# Fitting a nanobody to a Rufibacter DUF86 domain-containing protein

The surface this nanobody covers on its target, a DUF86 domain-containing protein from Rufibacter, is made mostly of helices, with short stretches of loop. It mixes hydrophobic side chains with polar and charged ones.

Target sequence: MRNKQGDVQRLQHIADAISDIEAFTKGVTFDSFSSNRMMVLACVKCFEIIGEAAGHLSEETKAEYTSIDWRNVKAFRNLMVHEYFKVSDRLVWQIIESNLPDLKRVVAKAIAALNTNLD

Starting nanobody sequence: QVQLQESGGGLVQTGGSLRLSCKASGRSISDYLVAWSRQAPGKQREFVASILGSDGSAYYSGSVKGRFTVSRDNAKETVYLQMNDLKPEDSAVYYCAAIPIDGFFFSGGGPIYWGRGTQVTVSS

All structures and outcomes here are computed predictions, plausible but unconfirmed by experiment. Residues are numbered sequentially along each chain, not by an antibody scheme. Each step makes a mutation in the binder and compares it with the parent, the best design so far.

## Step 1: p.Phe104Val

Does p.Phe104Val, in CDR3, make this nanobody a weaker binder?

Result: Yes, it is predicted to be weaker, and the parent stays. Binder Phe104 rests against target Asn72, Phe76 and Ile95, with backbone hydrogen bonds to Asn72 and Asn99. The valine variant cannot be placed reliably, so its contacts are unknown, but valine may be too short to replace the ring.

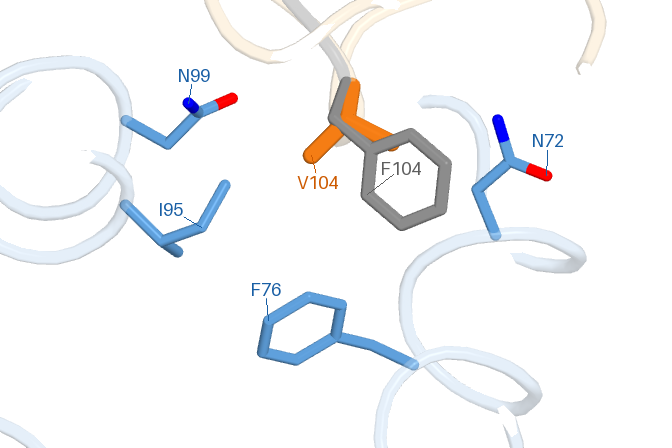
The p.Phe104Val site, with the old side chain gray, the new one orange, and target Asn72, Phe76, Ile95 and Asn99 blue. Throughout, dashed lines are the polar contacts of just the one model drawn; some don't hold up in repeat predictions, and the text doesn't count them.

## Step 2: p.Phe105Gly

Would the binder hold the target more firmly with p.Phe105Gly in CDR3?

Result: No, far less firmly in the model, and the mutation is dropped. Binder Phe105 nestles among target Phe47, Asn72, Val73, Phe76, Ile95, Asn99 and Leu103, with backbone hydrogen bonds to Asp69 and Asn99. No dependable complex emerges for glycine, which presumably leaves this largely hydrophobic pocket empty.

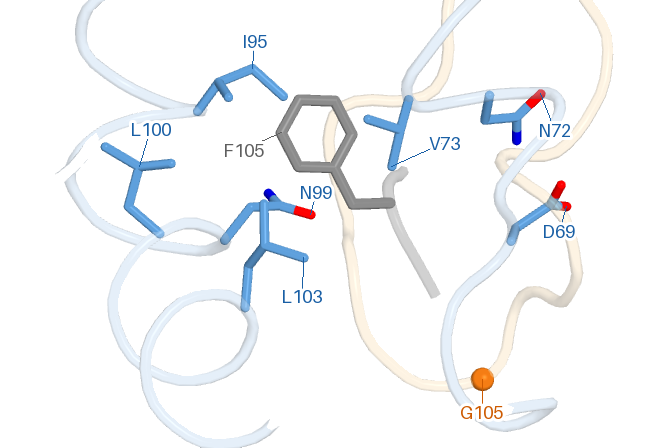
The p.Phe105Gly variant laid onto the parent's pose, near target Val73, Ile95 and Leu103.

## Step 3: p.Phe105Lys

Does p.Phe105Lys sacrifice binding strength?

Result: Yes, predicted strength falls sharply, so the parent is kept. The variant's position on the target is uncertain. Lysine lacks the flat ring that meets target Phe47, Val73 and Phe76, and burying its charge among them would probably be costly.

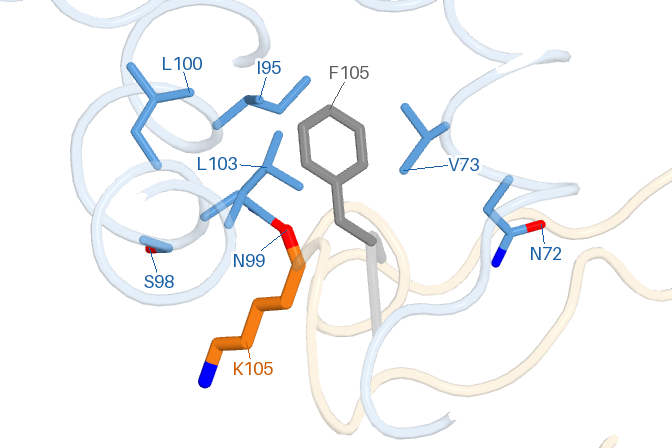
The p.Phe105Lys site with target Val73, Ile95, Asn99 and Leu103.

## Step 4: p.Ile101Val

Does p.Ile101Val, in CDR3, make the nanobody a weaker binder?

Result: No, it is predicted to be a far stronger one, and it becomes the parent. Valine is one carbon smaller than isoleucine, yet keeps the contact with target Gln94 and the backbone hydrogen bond to Asn99. In the binder's framework, Phe47 gains contact with target Val87, while Trp114 leaves target Phe85. The smaller side chain may let the loop settle better, but the contacts do not explain so large a gain.

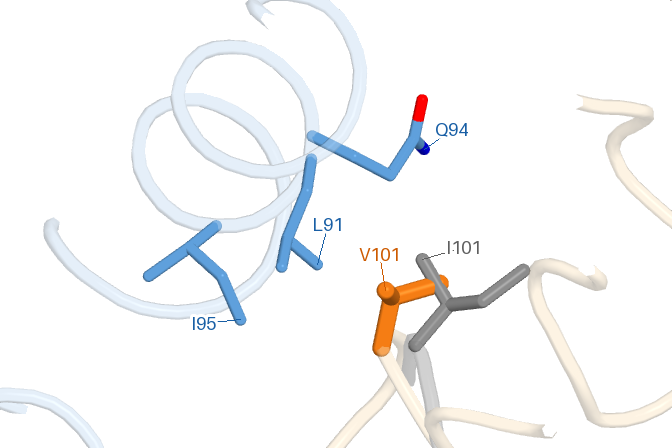
The p.Ile101Val site with target Leu91, Gln94 and Ile95.

## Step 5: p.Phe106Val

Would p.Phe106Val, in CDR3, give the binder a firmer hold?

Result: No, the modelled hold is looser, and the parent stands. Binder Phe106 spans target Ile68, Asn99, Asp102 and Leu103, whereas valine reaches only Asp102. Binder Ser107 picks up contact with target Ser67, apparently too little to offset the lost hydrophobic packing.

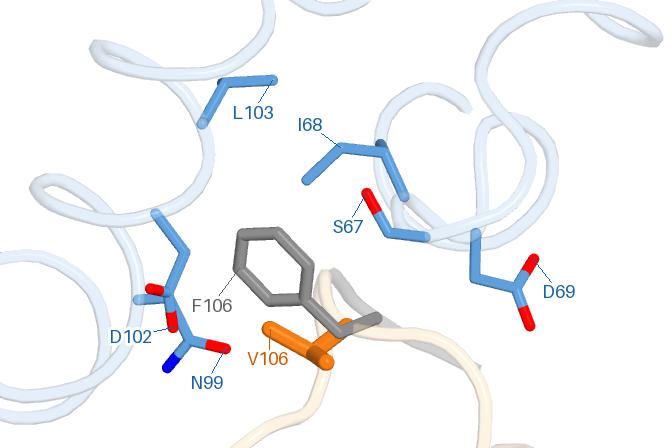
The p.Phe106Val site with target Ile68, Asn99, Asp102 and Leu103.

## Step 6: p.Phe104Asp

Does p.Phe104Asp give up binding strength?

Result: Yes, a great deal by prediction, and it is not kept. The model finds no trustworthy binding arrangement. A short, negatively charged side chain that prefers water is probably a poor substitute for the ring against target Phe76 and Ile95.

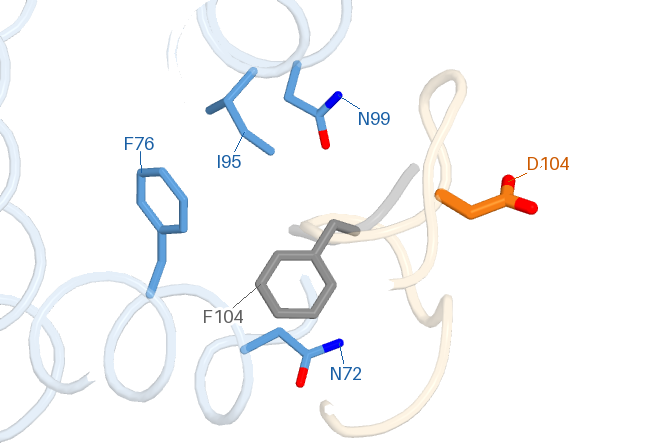
The p.Phe104Asp site with target Asn72, Phe76, Ile95 and Asn99.

## Step 7: p.Phe106Asp

Does p.Phe106Asp weaken the binder?

Result: Yes, computed binding is far weaker, so the parent remains. The ring's packing against target Ile68, Asn99, Asp102 and Leu103 disappears, and the new carboxylate lies close to that of target Asp102. Binder Ser107 gains contact with target Ser67, while binder Tyr59 loses target Ser88. Charge repulsion on top of lost packing would explain why aspartate fares worse than valine.

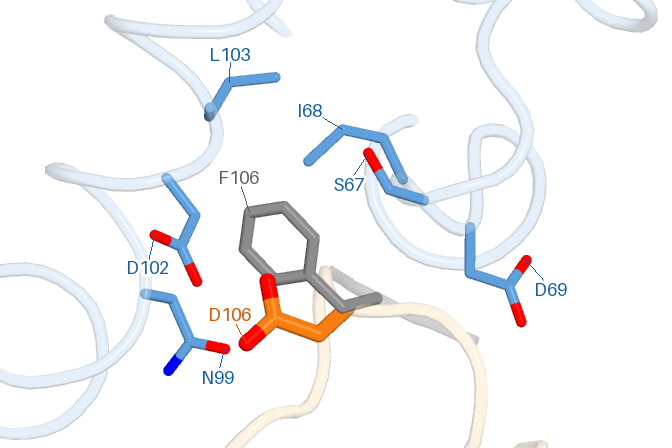
The p.Phe106Asp site with target Ile68, Asp69, Asp102 and Leu103.

## Step 8: p.Phe105Ile

Would the binder grip more firmly if it carried p.Phe105Ile?

Result: No, its predicted grip is far weaker, and the mutation is discarded. There is no reliable structure from which to read new contacts. Isoleucine is hydrophobic, so the pocket around target Phe47 and Phe76 seems to need phenylalanine's size or shape as well.

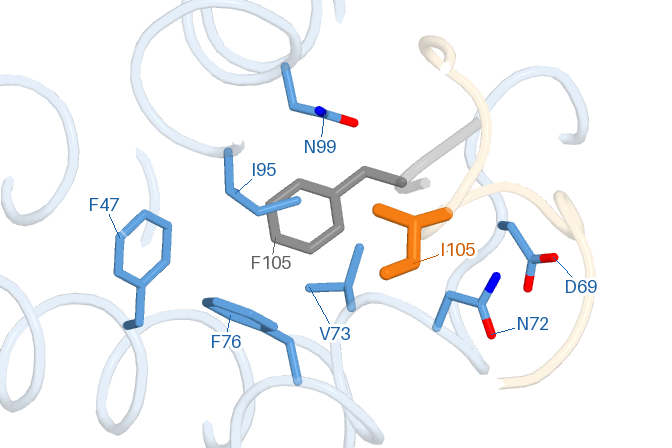
The p.Phe105Ile variant laid onto the parent's pose, near target Phe47, Val73, Phe76 and Ile95.

## Step 9: p.Leu33Phe

Does p.Leu33Phe, in CDR1, sacrifice binding strength?

Result: No, predicted strength improves, and this mutation joins p.Ile101Val in the parent. Binder Leu33 touches only target Leu91, while phenylalanine also reaches Ser88 and Arg90. Binder Tyr59 loses its contact with target Ser88. The broader ring probably helps by covering more of this patch.

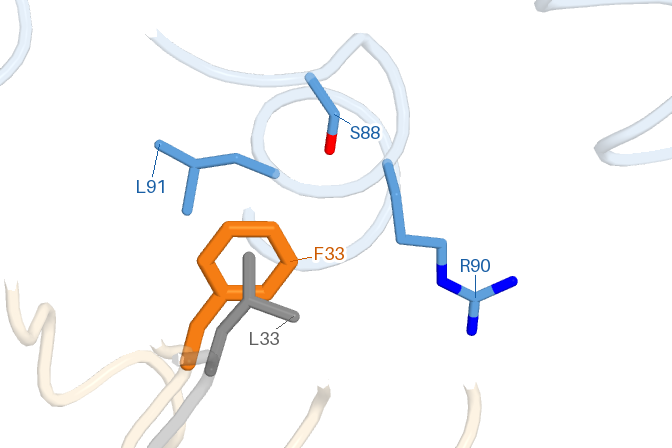
The p.Leu33Phe site with target Ser88, Arg90 and Leu91.

## Step 10: p.Phe105His

Does p.Phe105His make the nanobody a weaker binder?

Result: Yes, far weaker in the prediction, and the parent is unchanged. How this variant sits on the target is unresolved. Histidine keeps a flat ring, but a smaller and more polar one, which likely suits target Val73, Ile95 and Leu103 poorly.

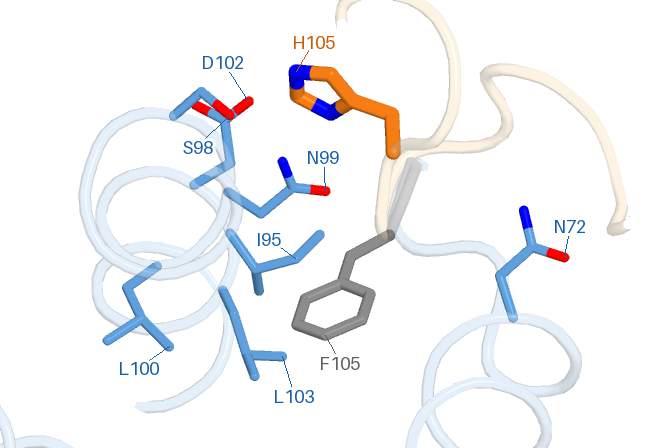
The p.Phe105His site with target Asn72, Ile95, Asn99 and Leu103.

## Step 11: p.Phe104Lys

With p.Phe104Lys, would the binder hold on more firmly?

Result: No, it is expected to hold far less firmly, and the parent is retained. Lysine only grazes target Asn99, losing the ring's packing and this position's backbone hydrogen bonds.

The whole binder shifts. Its Ala97 and Ile99 meet target Phe85 and Leu79, respectively, and its Phe105 gains a backbone hydrogen bond to target Asn72. However, binder Phe47, Leu52 and Tyr59 lose their respective contacts with target Val87, Gln94 and Arg90. Binder Phe104 may therefore help set the nanobody's orientation.

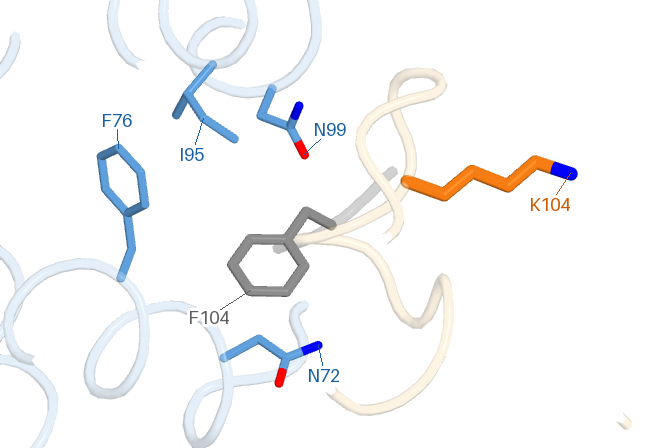
The p.Phe104Lys site with target Asn72, Phe76, Ile95 and Asn99.

## Step 12: p.Gly110Leu

Does p.Gly110Leu, in CDR3, cost binding strength?

Result: Yes, modelled strength drops, so glycine stays. Binder Gly110 makes a backbone hydrogen bond to target Asn72, which leucine merely brushes. Binder Val101 gains contact with target Leu91, but binder Phe47 loses target Val87. Glycine can adopt backbone angles that other residues resist, and the hydrogen bond may depend on that freedom.

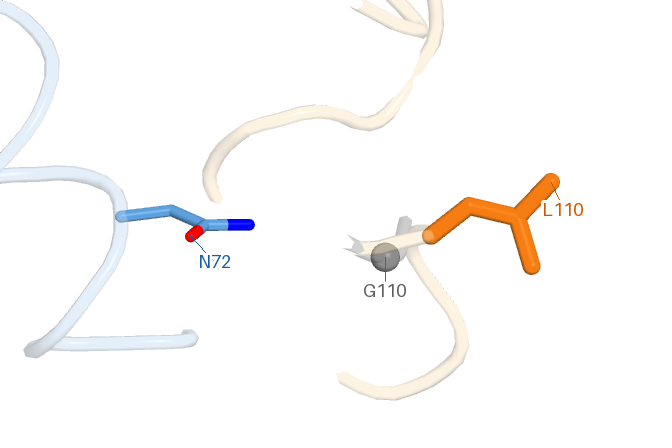
The p.Gly110Leu site with target Asn72.

## Step 13: p.Phe104Asn

Does p.Phe104Asn leave the binder weaker?

Result: Yes, predicted binding is far weaker, and the mutation is set aside. Asparagine makes only slight contact with target Asn99, and its neighbours rearrange. Binder Phe105 gains a backbone hydrogen bond to target Asn72 but loses target Phe47, Val73 and Asp69. Binder Phe106 takes over the contacts with target Phe47 and Asp69. This suggests that binder Phe104 also helps seat the next ring in its pocket.

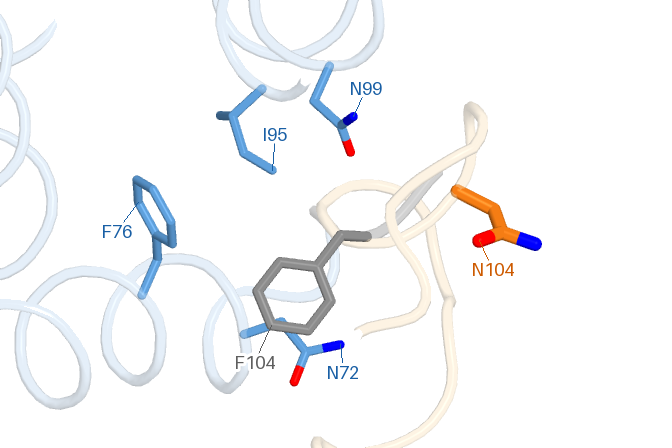
The p.Phe104Asn site with target Asn72, Phe76, Ile95 and Asn99.

## Step 14: p.Ser107Asp

Would p.Ser107Asp, in CDR3, make the binder hold more firmly?

Result: No, it is predicted to hold about as firmly as before, and the parent stays. Both residues form a hydrogen bond with target Ser67, backbone to backbone, and aspartate also leans against that serine. The bond needs no particular side chain, which may explain the tolerance.

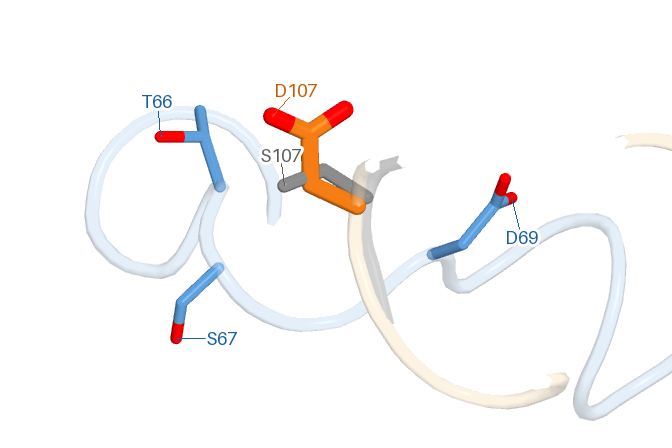
The p.Ser107Asp site with target Thr66, Ser67 and Asp69.

## Step 15: p.Val101Ser

Does p.Val101Ser sacrifice binding strength?

Result: Yes, computed strength declines, so valine is kept. In the current parent, binder Val101 lies against target Gln94 and Ile95, with backbone hydrogen bonds to Ser98 and Asn99. Serine loses that packing and makes its backbone hydrogen bonds to target Gln94 and Ser98, while binder Ser107 gains a hydrogen bond to the backbone of target Thr66. These polar contacts apparently cannot replace a snug nonpolar side chain.

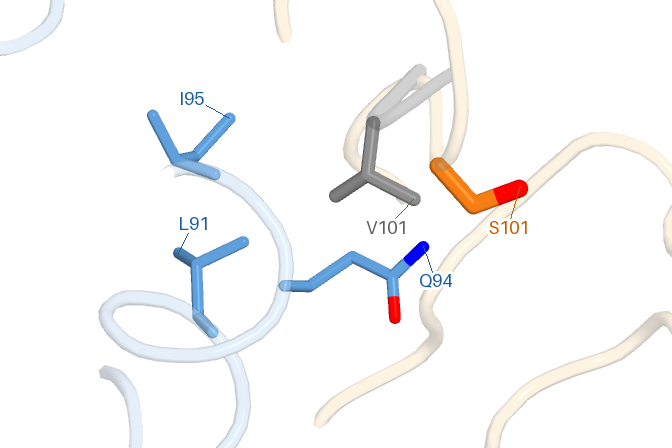
The p.Val101Ser site with target Leu91, Gln94 and Ile95.

## Step 16: p.Phe105Leu

Does p.Phe105Leu make this a weaker binder?

Result: Yes, a far weaker one by prediction, and it is not carried forward. Again, the variant cannot be positioned with confidence. Since leucine fares as poorly as isoleucine and histidine, the pocket lined by target Phe47 and Phe76 seems to favor a side chain that is both aromatic and nonpolar.

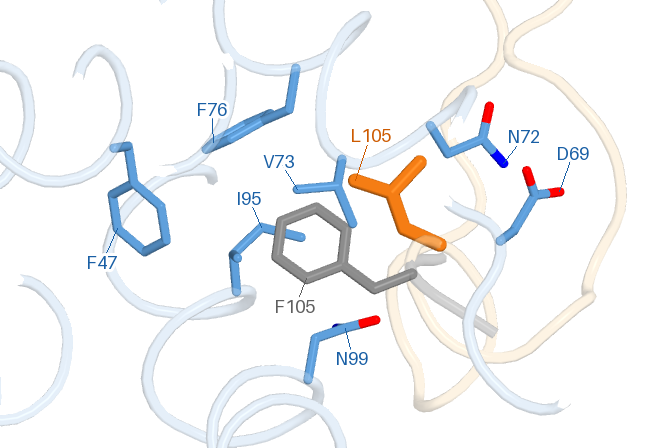
The p.Phe105Leu variant laid onto the parent's pose, near target Phe47, Val73, Phe76 and Ile95.

## Step 17: p.Pro111His

Would the binder hold the target more firmly with p.Pro111His in CDR3?

Result: Yes, more firmly in the model, and the variant becomes the parent. Proline only skims target Asn72, and histidine has equally little contact with target Arg71. Elsewhere, binder Trp114 gains contact with target Glu83, and binder Val101 loses its backbone hydrogen bond to target Ser98. Direct contacts do not explain the gain, though removing proline's rigid ring may let the loop adjust.

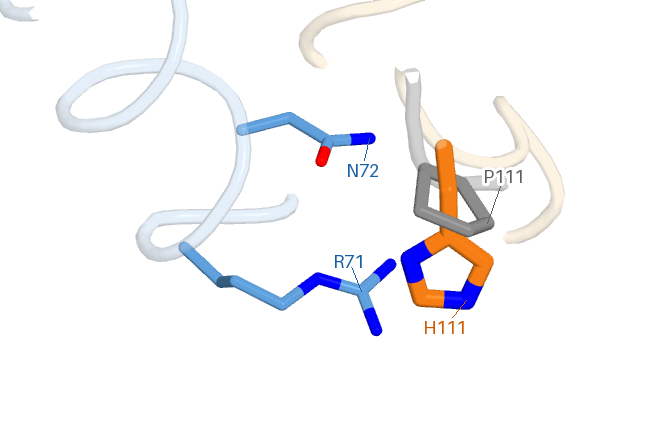
The p.Pro111His site with target Arg71 and Asn72.

## Step 18: p.Gly103Thr

Does p.Gly103Thr, in CDR3, give up binding strength?

Result: Yes, predicted strength falls, and the parent remains. Glycine lightly touches target Ser98 and Asn99, and threonine only Asn99, while binder Val101 gains contact with target Leu91. These small changes do not account for the loss. A branched side chain may restrict the backbone just ahead of the binder's phenylalanines.

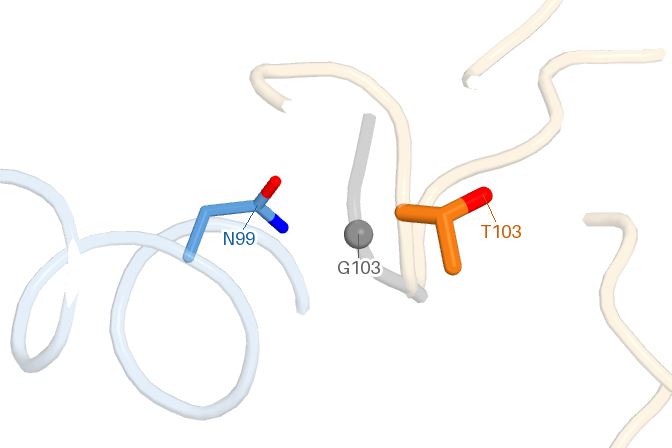
The p.Gly103Thr site with target Asn99.

## The resulting design

The best design overall carries p.Leu33Phe, p.Ile101Val and p.Pro111His. It is predicted to bind far better than the starting nanobody, and its interface is modelled with confidence.

Final sequence: QVQLQESGGGLVQTGGSLRLSCKASGRSISDYFVAWSRQAPGKQREFVASILGSDGSAYYSGSVKGRFTVSRDNAKETVYLQMNDLKPEDSAVYYCAAIPVDGFFFSGGGHIYWGRGTQVTVSS

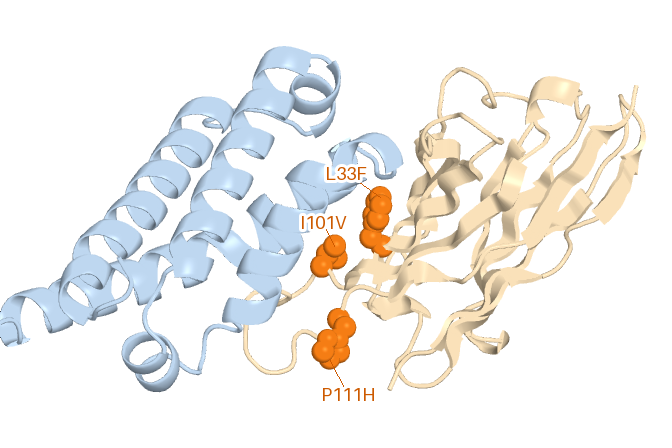
The whole final complex, with the target pale blue, the binder pale orange, and side chains that differ from the start as orange spheres.

## What this target wants from a binder

The predictions favor a run of phenylalanines in CDR3. Binder Phe105 fills the pocket formed by target Phe47, Val73, Phe76, Ile95 and Leu103, and every replacement tried there is heavily penalized. Binder Phe104 covers target Asn72, Phe76 and Ile95, while binder Phe106 reaches target Ile68 and Leu103.

Around this core, the model prefers a compact, nonpolar valine at binder position 101 and a broad ring at 33, against target Arg90 and Leu91. It also favors glycine at binder positions 103 and 110 and histidine over proline at 111, possibly for the sake of loop shape. Binder position 107, which bonds through its backbone, accepts serine or aspartate.

The predictions argue against smaller, polar or charged replacements at binder positions 104 to 106, including a negative charge beside target Asp102. They also disfavor trading valine's packing at 101 for serine's polarity, or adding bulk at either of the glycines tested.